Scientist: The target is a bacterial helix-turn-helix domain protein: MKAARLETSPRLQRVLDYLSDGREHSTLDIVVGASVCAVNSCIAELRANGYHITCRREGDVWLYRLVARAEAA

The starting nanobody, numbered sequentially along its chain, is: QVQLQESGGGLVQAGGSLRLSCATSTHLSDLRVVAWFRQAPGKEREFVAVLRLLIDRPDYANSVKNRFTISRDNAKNTVYLQMNSLKPEDTAVYYCAAASGVVISVRVSEFDNWGQGTQVTVSS

Co-folded model of the target and the binder:
Amino acid sequence: MKAARLETSPRLQRVLDYLSDGREHSTLDIVVGASVCAVNSCIAELRANGYHITCRREGDVWLYRLVARAEAA
Amino acid sequence: QVQLQESGGGLVQAGGSLRLSCATSTHLSDLRVVAWFRQAPGKEREFVAVLRLLIDRPDYANSVKNRFTISRDNAKNTVYLQMNSLKPEDTAVYYCAAASGVVISVRVSEFDNWGQGTQVTVSS
């Protein structure tokens, strides 16, 4: 997988900013809130840019959460 | 360096409204996050509202939800804080802060660019 650099990718920046509240968000939440289509690809690319994003399943819904640096310490 | 200038503060009676403005020296497209903080005498500066500019997404402290609205005017390079249903507890110096980089948690330490503050006084 070829990961785009965060600094030159408006779609990755939008997804990062959307997840920055530290709350869990569904795939659909991210599609609507960050105006992106390929959420799984965006998450994979953000992880390649060094961001810690958890994913869990609740029923048929995947939930993503950005781990804040203070929590990771 | 981004320069920020707040305006619109003043004295208002409880239940009244004020609109604060934060004029920036740069285009809002050069910024990532603009936030409002406030500081009452003897207290620490506390979060009030934030606008994440790339996704045009506001968020608010629980104490001001449904009373305050953050918005922007790109043509004027200005961010606003509309404050309705004001209470004496809202009395404080209100500060505008901005960041051009990533801000995960909205904390005072995350912002390098601050305005000088504008006083808001709400009388009972």

Colleague: All the structures and binding effects here are computed rather than measured, so they may be mistaken.

Scientist: The first mutant is L54F/R57A/V102I. In the binder's CDR2, Leu54 rests on target Gln13, while Arg57 lies against target Tyr18, hydrogen-bonds to its backbone and forms a salt bridge with Asp21. Val102, in CDR3, touches target Leu16. Is predicted binding diminished?

Colleague: Yes, diminished, and no reliable pose emerges. Alanine can make neither of arginine's polar bonds, a plausible cause, though the other substitutions may contribute.

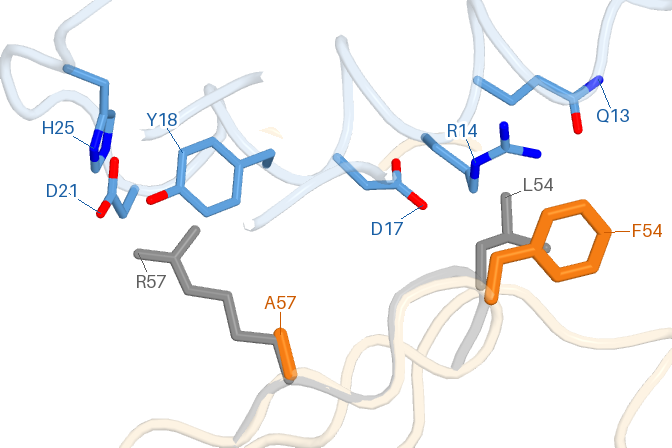
R57A and L54F overlaid on the earlier pose near target Gln13, Tyr18 and Asp21, with old side chains gray, new ones orange and target residues blue. Dashes in these pictures mark polar contacts in a single prediction; the description keeps to bonds found in a majority of the models.

Scientist: R52T/R57W changes Arg57 again, along with CDR2's Arg52, which only grazes target Asp17 and Ser20. What is the predicted consequence for binding?

Colleague: Decline. The placement becomes uncertain. Removing two positive charges beside the target's acidic Asp17 and Asp21 probably costs attraction.

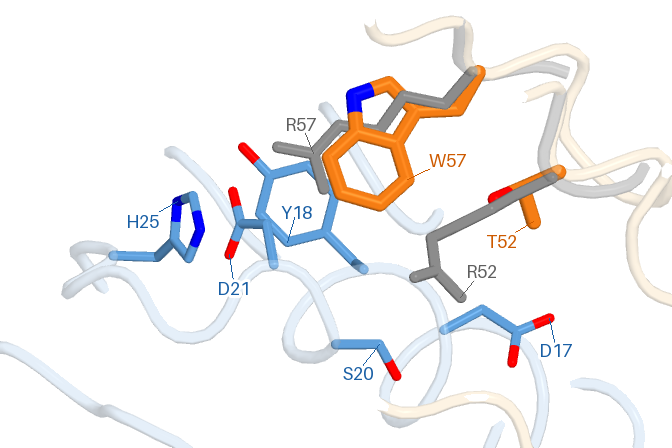
R57W and R52T overlaid on the earlier pose near target Asp17, Tyr18, Ser20 and Asp21.

Scientist: In CDR1, Arg32 touches target Gln13 and pairs with Asp17. In CDR2, Ile55 sits against target Arg14, Asp17 and Tyr18. Does R32N/I55G weaken or strengthen the modelled association?

Colleague: It weakens it, leaving no dependable pose. Asparagine lacks the charge for a salt bridge, and glycine has no side chain to cover the target helix. Either loss could matter.

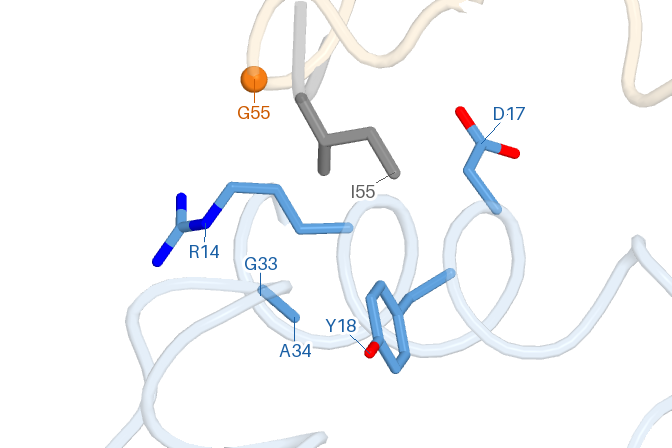
I55G overlaid on the earlier pose near target Arg14, Asp17 and Tyr18.

Scientist: R52L/I55T/S105D revisits Arg52 and Ile55 and adds CDR3's Ser105, which brushes target Ala68. Is binding expected to diminish?

Colleague: Yes, and the complex is poorly defined. Threonine is smaller and more polar than isoleucine, and the other substitutions make the binder more negative near an acidic patch. Their effects can't be separated.

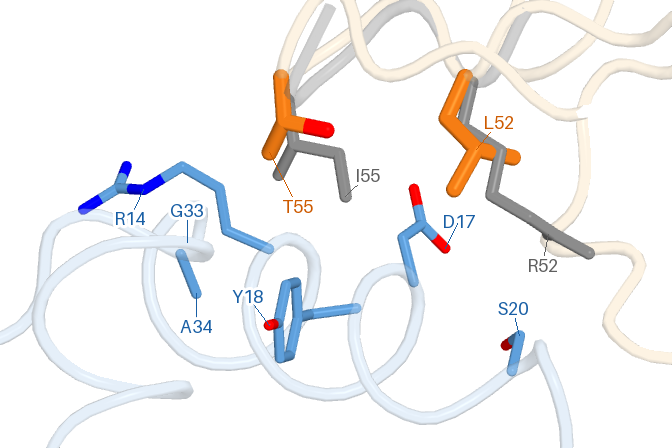
I55T and R52L overlaid on the earlier pose near target Arg14, Asp17, Tyr18 and Ser20.

Scientist: Ile104, in CDR3, nestles against target Leu16, Leu66 and Ala68. What verdict describes the predicted effect of I104L?

Colleague: None. It fares about the same, so the starting design remains the running best. Leucine keeps target Leu16 and Leu66 and trades Ala68 for Arg69. This hydrophobic patch apparently accepts either shape.

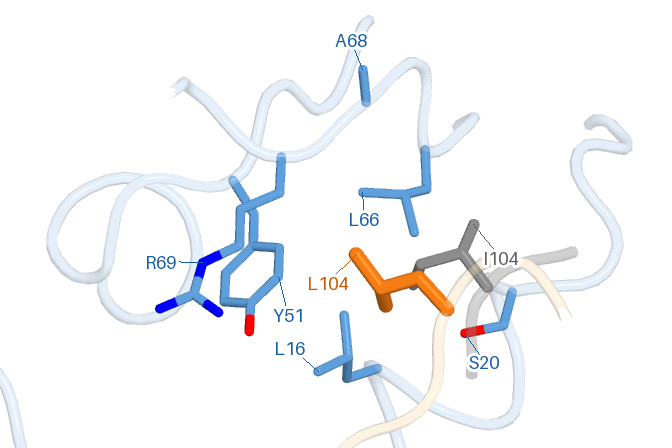
I104L beside target Leu16, Leu66, Ala68 and Arg69.

Scientist: R52L/I55V/D59S alters Arg52, Ile55 and CDR2's Asp59, which just reaches target Arg23. Is the computed association weaker or stronger?

Colleague: Weaker, with no trustworthy pose. Valine stays hydrophobic but is a carbon shorter, and two charges near oppositely charged target residues disappear. Any of these might be responsible.

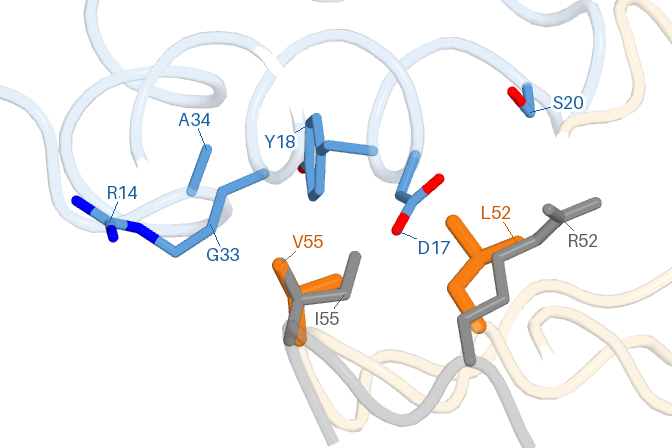
I55V and R52L near target Arg14, Asp17, Tyr18 and Ser20.

Scientist: Now R57W alone, replacing the arginine that engages target Tyr18 and Asp21. Is predicted binding diminished?

Colleague: Yes. This substitution is enough by itself to leave the pose unresolved. Tryptophan could lie against a tyrosine, but it cannot form a salt bridge with Asp21, which suggests that bulk is no substitute for arginine's charge and flexible reach.

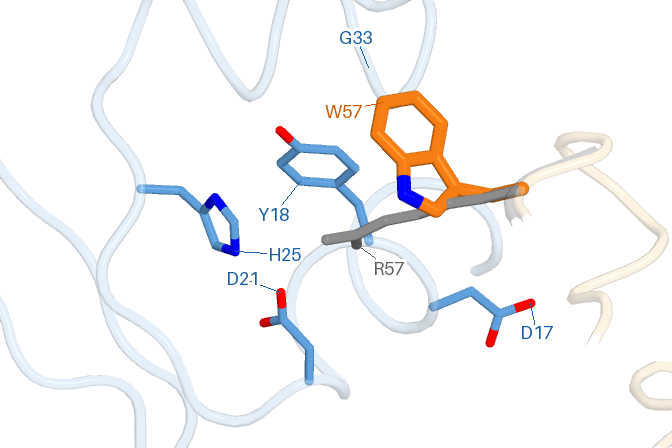
R57W overlaid on the earlier pose near target Asp17, Tyr18 and Asp21.

Scientist: R57Y/V102A/I104L changes that same arginine, plus Val102 and Ile104, which both touch target Leu16. The predicted consequence?

Colleague: Decline, without a convincing pose. I104L is tolerated alone, so suspicion falls on the lost charge at 57 and the smaller side chain at 102.

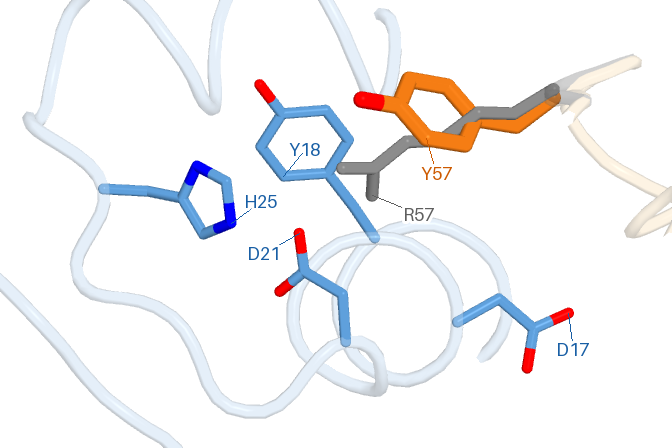
R57Y overlaid on the earlier pose near target Asp17, Tyr18 and Asp21.

Scientist: V102W/V103H replaces two CDR3 valines, the first on target Leu16 and the second skimming Ser20. Does it weaken or strengthen the modelled association?

Colleague: It weakens it, and the binder finds no clear position. Two rings may crowd the target surface or reshape the loop. The starting design is still the running best.

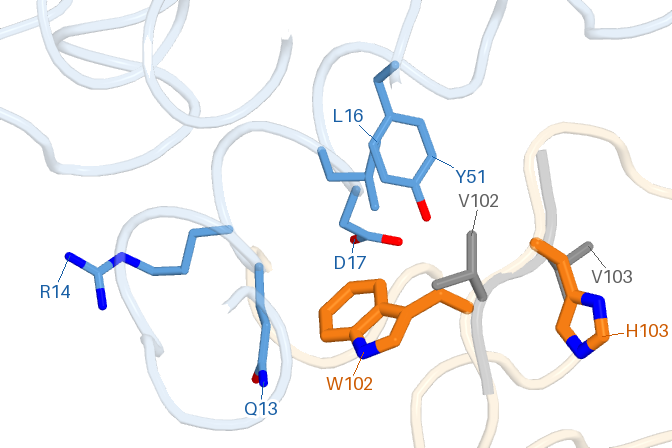
V102W and V103H near target Gln13, Leu16, Asp17 and Tyr51.

Scientist: I104F/S105G changes the isoleucine on target Leu16, Leu66 and Ala68, and the serine at the edge of Ala68. Is binding expected to diminish?

Colleague: No, it is predicted to be greatly enhanced, and this becomes the running best. Phe104 leaves target Leu16 and spreads over Ser20, Leu66, Val67 and Ala68. Gly105 makes a backbone-to-backbone hydrogen bond with target Ser20. Elsewhere, binder Arg52 gains a hydrogen bond to that serine, and binder Asp59 pairs with target Arg23, although it also nears the like-charged Asp21. The ring may fill the patch better while glycine lets the loop approach, but neither substitution is tested alone.

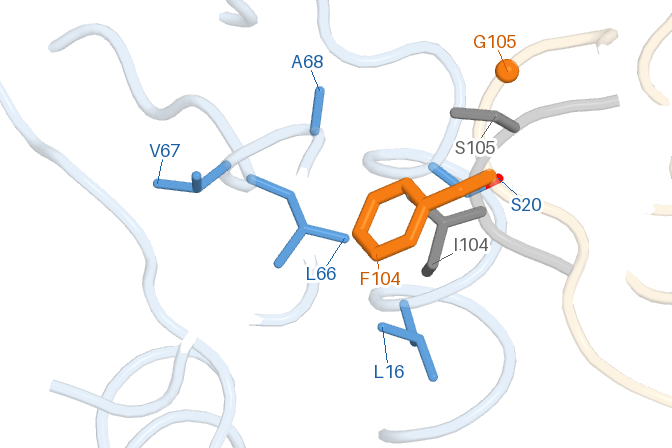
I104F and S105G beside target Leu16, Ser20, Leu66, Val67 and Ala68.

Scientist: On that design, V102M replaces the valine touching target Leu16. A verdict on the predicted effect?

Colleague: Improvement. Met102 keeps target Leu16 and also reaches Ser20. Its longer, flexible side chain probably follows the helix surface better than valine's short branches. It joins the running best.

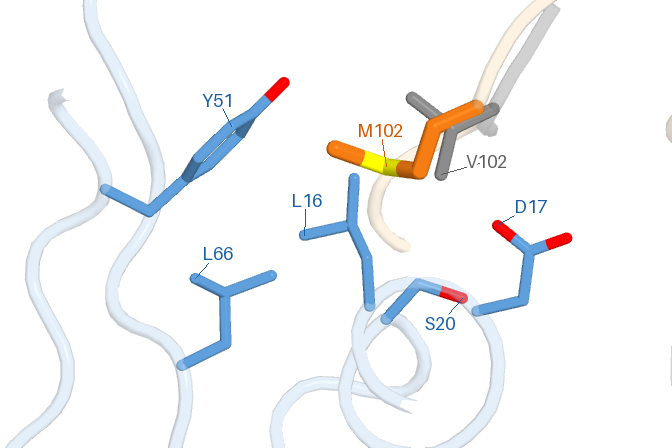
V102M beside target Leu16, Asp17 and Ser20.

Scientist: Next is R52Y/L54I/I55M. Arg52 now touches and hydrogen-bonds to target Ser20, Leu54 meets Gln13, and Ile55 covers Arg14, Asp17 and Tyr18. Is the computed association weaker or stronger?

Colleague: Much weaker, with no credible pose. Tyrosine may be unable to reproduce arginine's bond to Ser20, and the reshaped hydrophobic side chains may fit less snugly. No single culprit is identified.

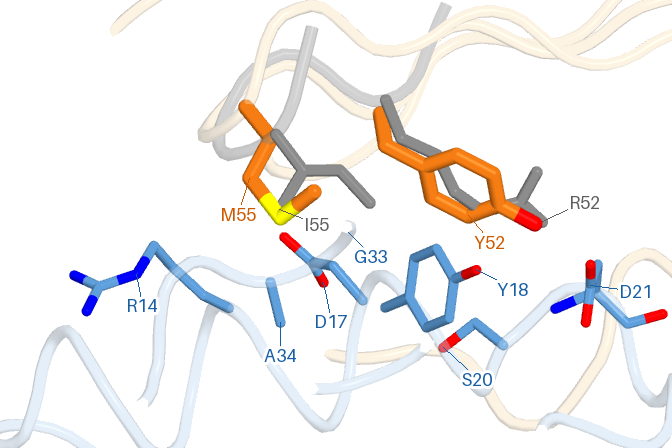
I55M and R52Y near target Arg14, Asp17, Tyr18 and Ser20.

Scientist: S100K/V106P/S109E changes three CDR3 residues with no lasting target contact. Is predicted binding diminished?

Colleague: No, it is enhanced, and all three enter the running best. The new residues make no steady contact either. Binder Arg52 now presses on target Asp17, and binder Arg57 hydrogen-bonds to Tyr18 itself instead of its backbone. Proline might stiffen the loop, but the contacts don't clearly explain the gain.

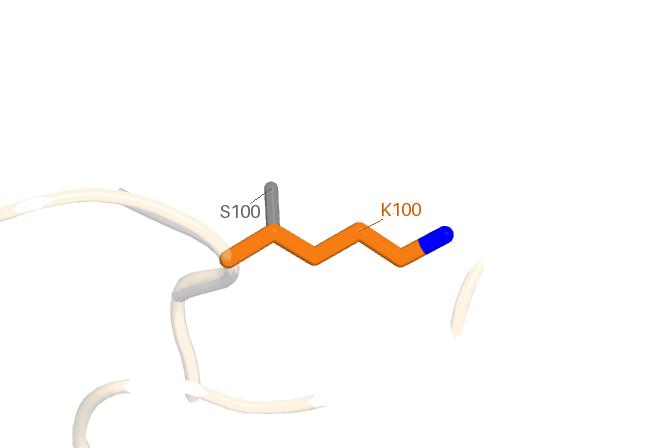
S100K, with no target residue close enough to be drawn.

Scientist: V103G removes a CDR3 side chain that only skims target Ser20. The expected consequence?

Colleague: Decline, and a large one, with the pose no longer well defined. So light a contact doesn't account for that. Valine may hold the loop in shape between binder Met102 and Phe104, where glycine would loosen it.

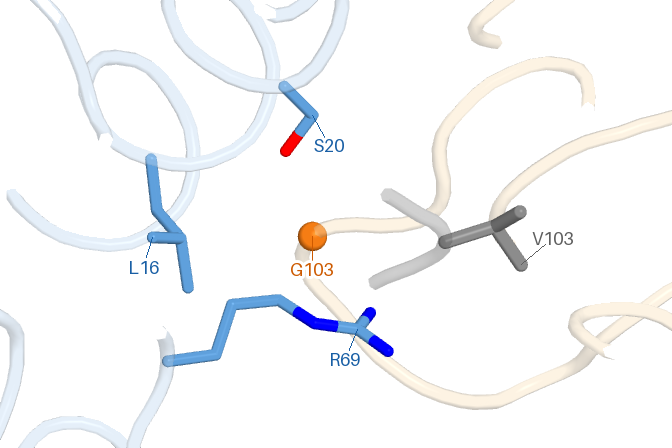
V103G near target Leu16, Ser20 and Arg69.

Scientist: Consider L54Y/F104L/R107H. Leu54 touches target Gln13, Phe104 now spans Ser20, Gly22, Leu66, Val67 and Ala68, and CDR3's Arg107 grazes Ala68. Does this weaken or strengthen the modelled association?

Colleague: It weakens it greatly. Tyr54 still meets target Gln13, but Leu104 misses Gly22 and His107 makes no steady contact. Binder Arg32 slips off Gln13, Arg52 loses its packing on Asp17 while gaining a bond to the Ser20 backbone, and Arg57 loses its hydrogen bond to Tyr18. The interface seems to shift, perhaps partly because leucine covers less surface than the ring.

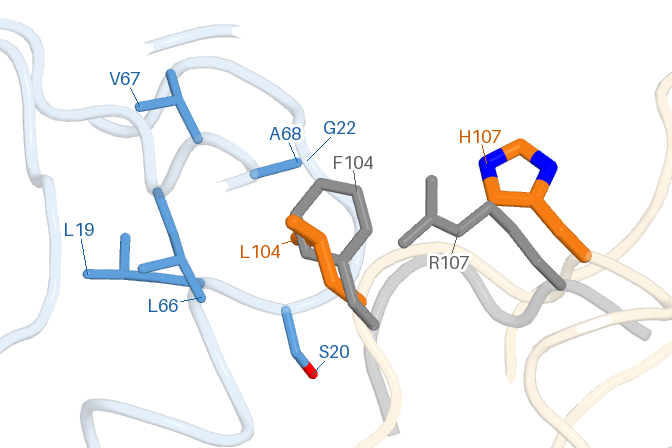
F104L and R107H near target Ser20, Gly22, Leu66, Val67 and Ala68.

Scientist: R57Y/F104W/R107K changes Arg57, on target Tyr18 and Asp21, together with Phe104 on the Leu66 patch and Arg107 beside Ala68. Is binding expected to diminish?

Colleague: Yes, severely, and no firm pose remains. Losing the salt bridge to Asp21 could suffice, as every replacement of Arg57 has fared badly. Whether tryptophan fits at 104 remains open.

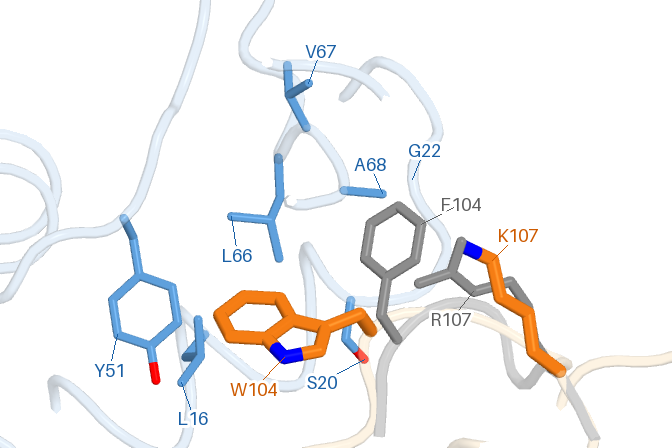
F104W and R107K overlaid on the earlier pose near target Ser20, Leu66, Val67 and Ala68.

Scientist: R52V/I55L/F104L replaces Arg52, which hydrogen-bonds to target Ser20 and the Asp17 backbone, Ile55 on the target helix, and Phe104 on the Leu66 patch. A verdict on the predicted consequence?

Colleague: Decline, a steep one, with uncertain placement. Valine's side chain cannot make those hydrogen bonds, and both leucines alter the packing, so the cause may be shared.

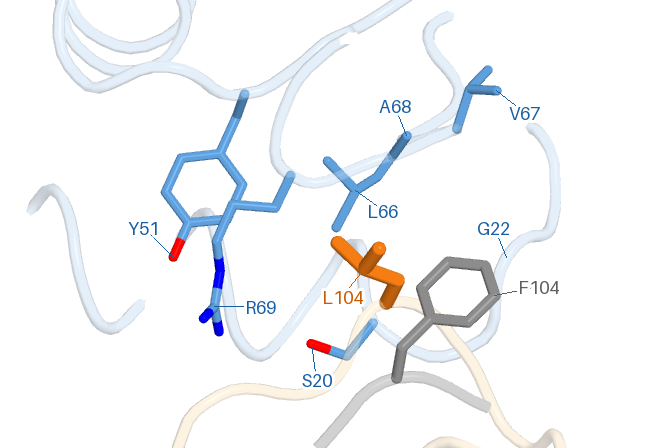
F104L near target Ser20, Gly22, Leu66, Val67 and Ala68.

Scientist: Which design is best overall?

Colleague: The one carrying S100K/V102M/I104F/S105G/V106P/S109E. It has a confidently modelled interface and is predicted to bind far better than the start. Its sequence is: QVQLQESGGGLVQAGGSLRLSCATSTHLSDLRVVAWFRQAPGKEREFVAVLRLLIDRPDYANSVKNRFTISRDNAKNTVYLQMNSLKPEDTAVYYCAAAKGMVFGPRVEEFDNWGQGTQVTVSS

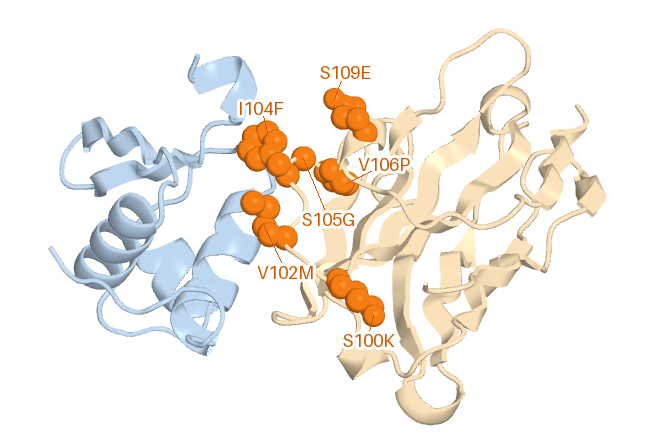
The final complex, with the target pale blue, the binder pale orange and the side chains that differ from the start as orange spheres.

Scientist: What does this target want from a binder?

Colleague: The predictions favor arginines at binder positions 32, 52 and 57, facing target Asp17, Ser20 and Asp21. The evidence is clearest for Arg57, the only one replaced alone. They also favor keeping Leu54 and Ile55 against the target helix and Asp59 opposite Arg23, though these change only in combinations.

In CDR3, they favor flexible, hydrophobic Met102 on target Leu16 and Ser20, and Phe104 across the Leu66 to Ala68 stretch, paired with Gly105 for a backbone bond to Ser20. Lys100, Pro106 and Glu109 appear to help indirectly as a group. They argue against removing the arginines' charges, shrinking Ile55 or Phe104, placing large rings at both 102 and 103, and swapping Val103 for glycine, however little that valine touches the target.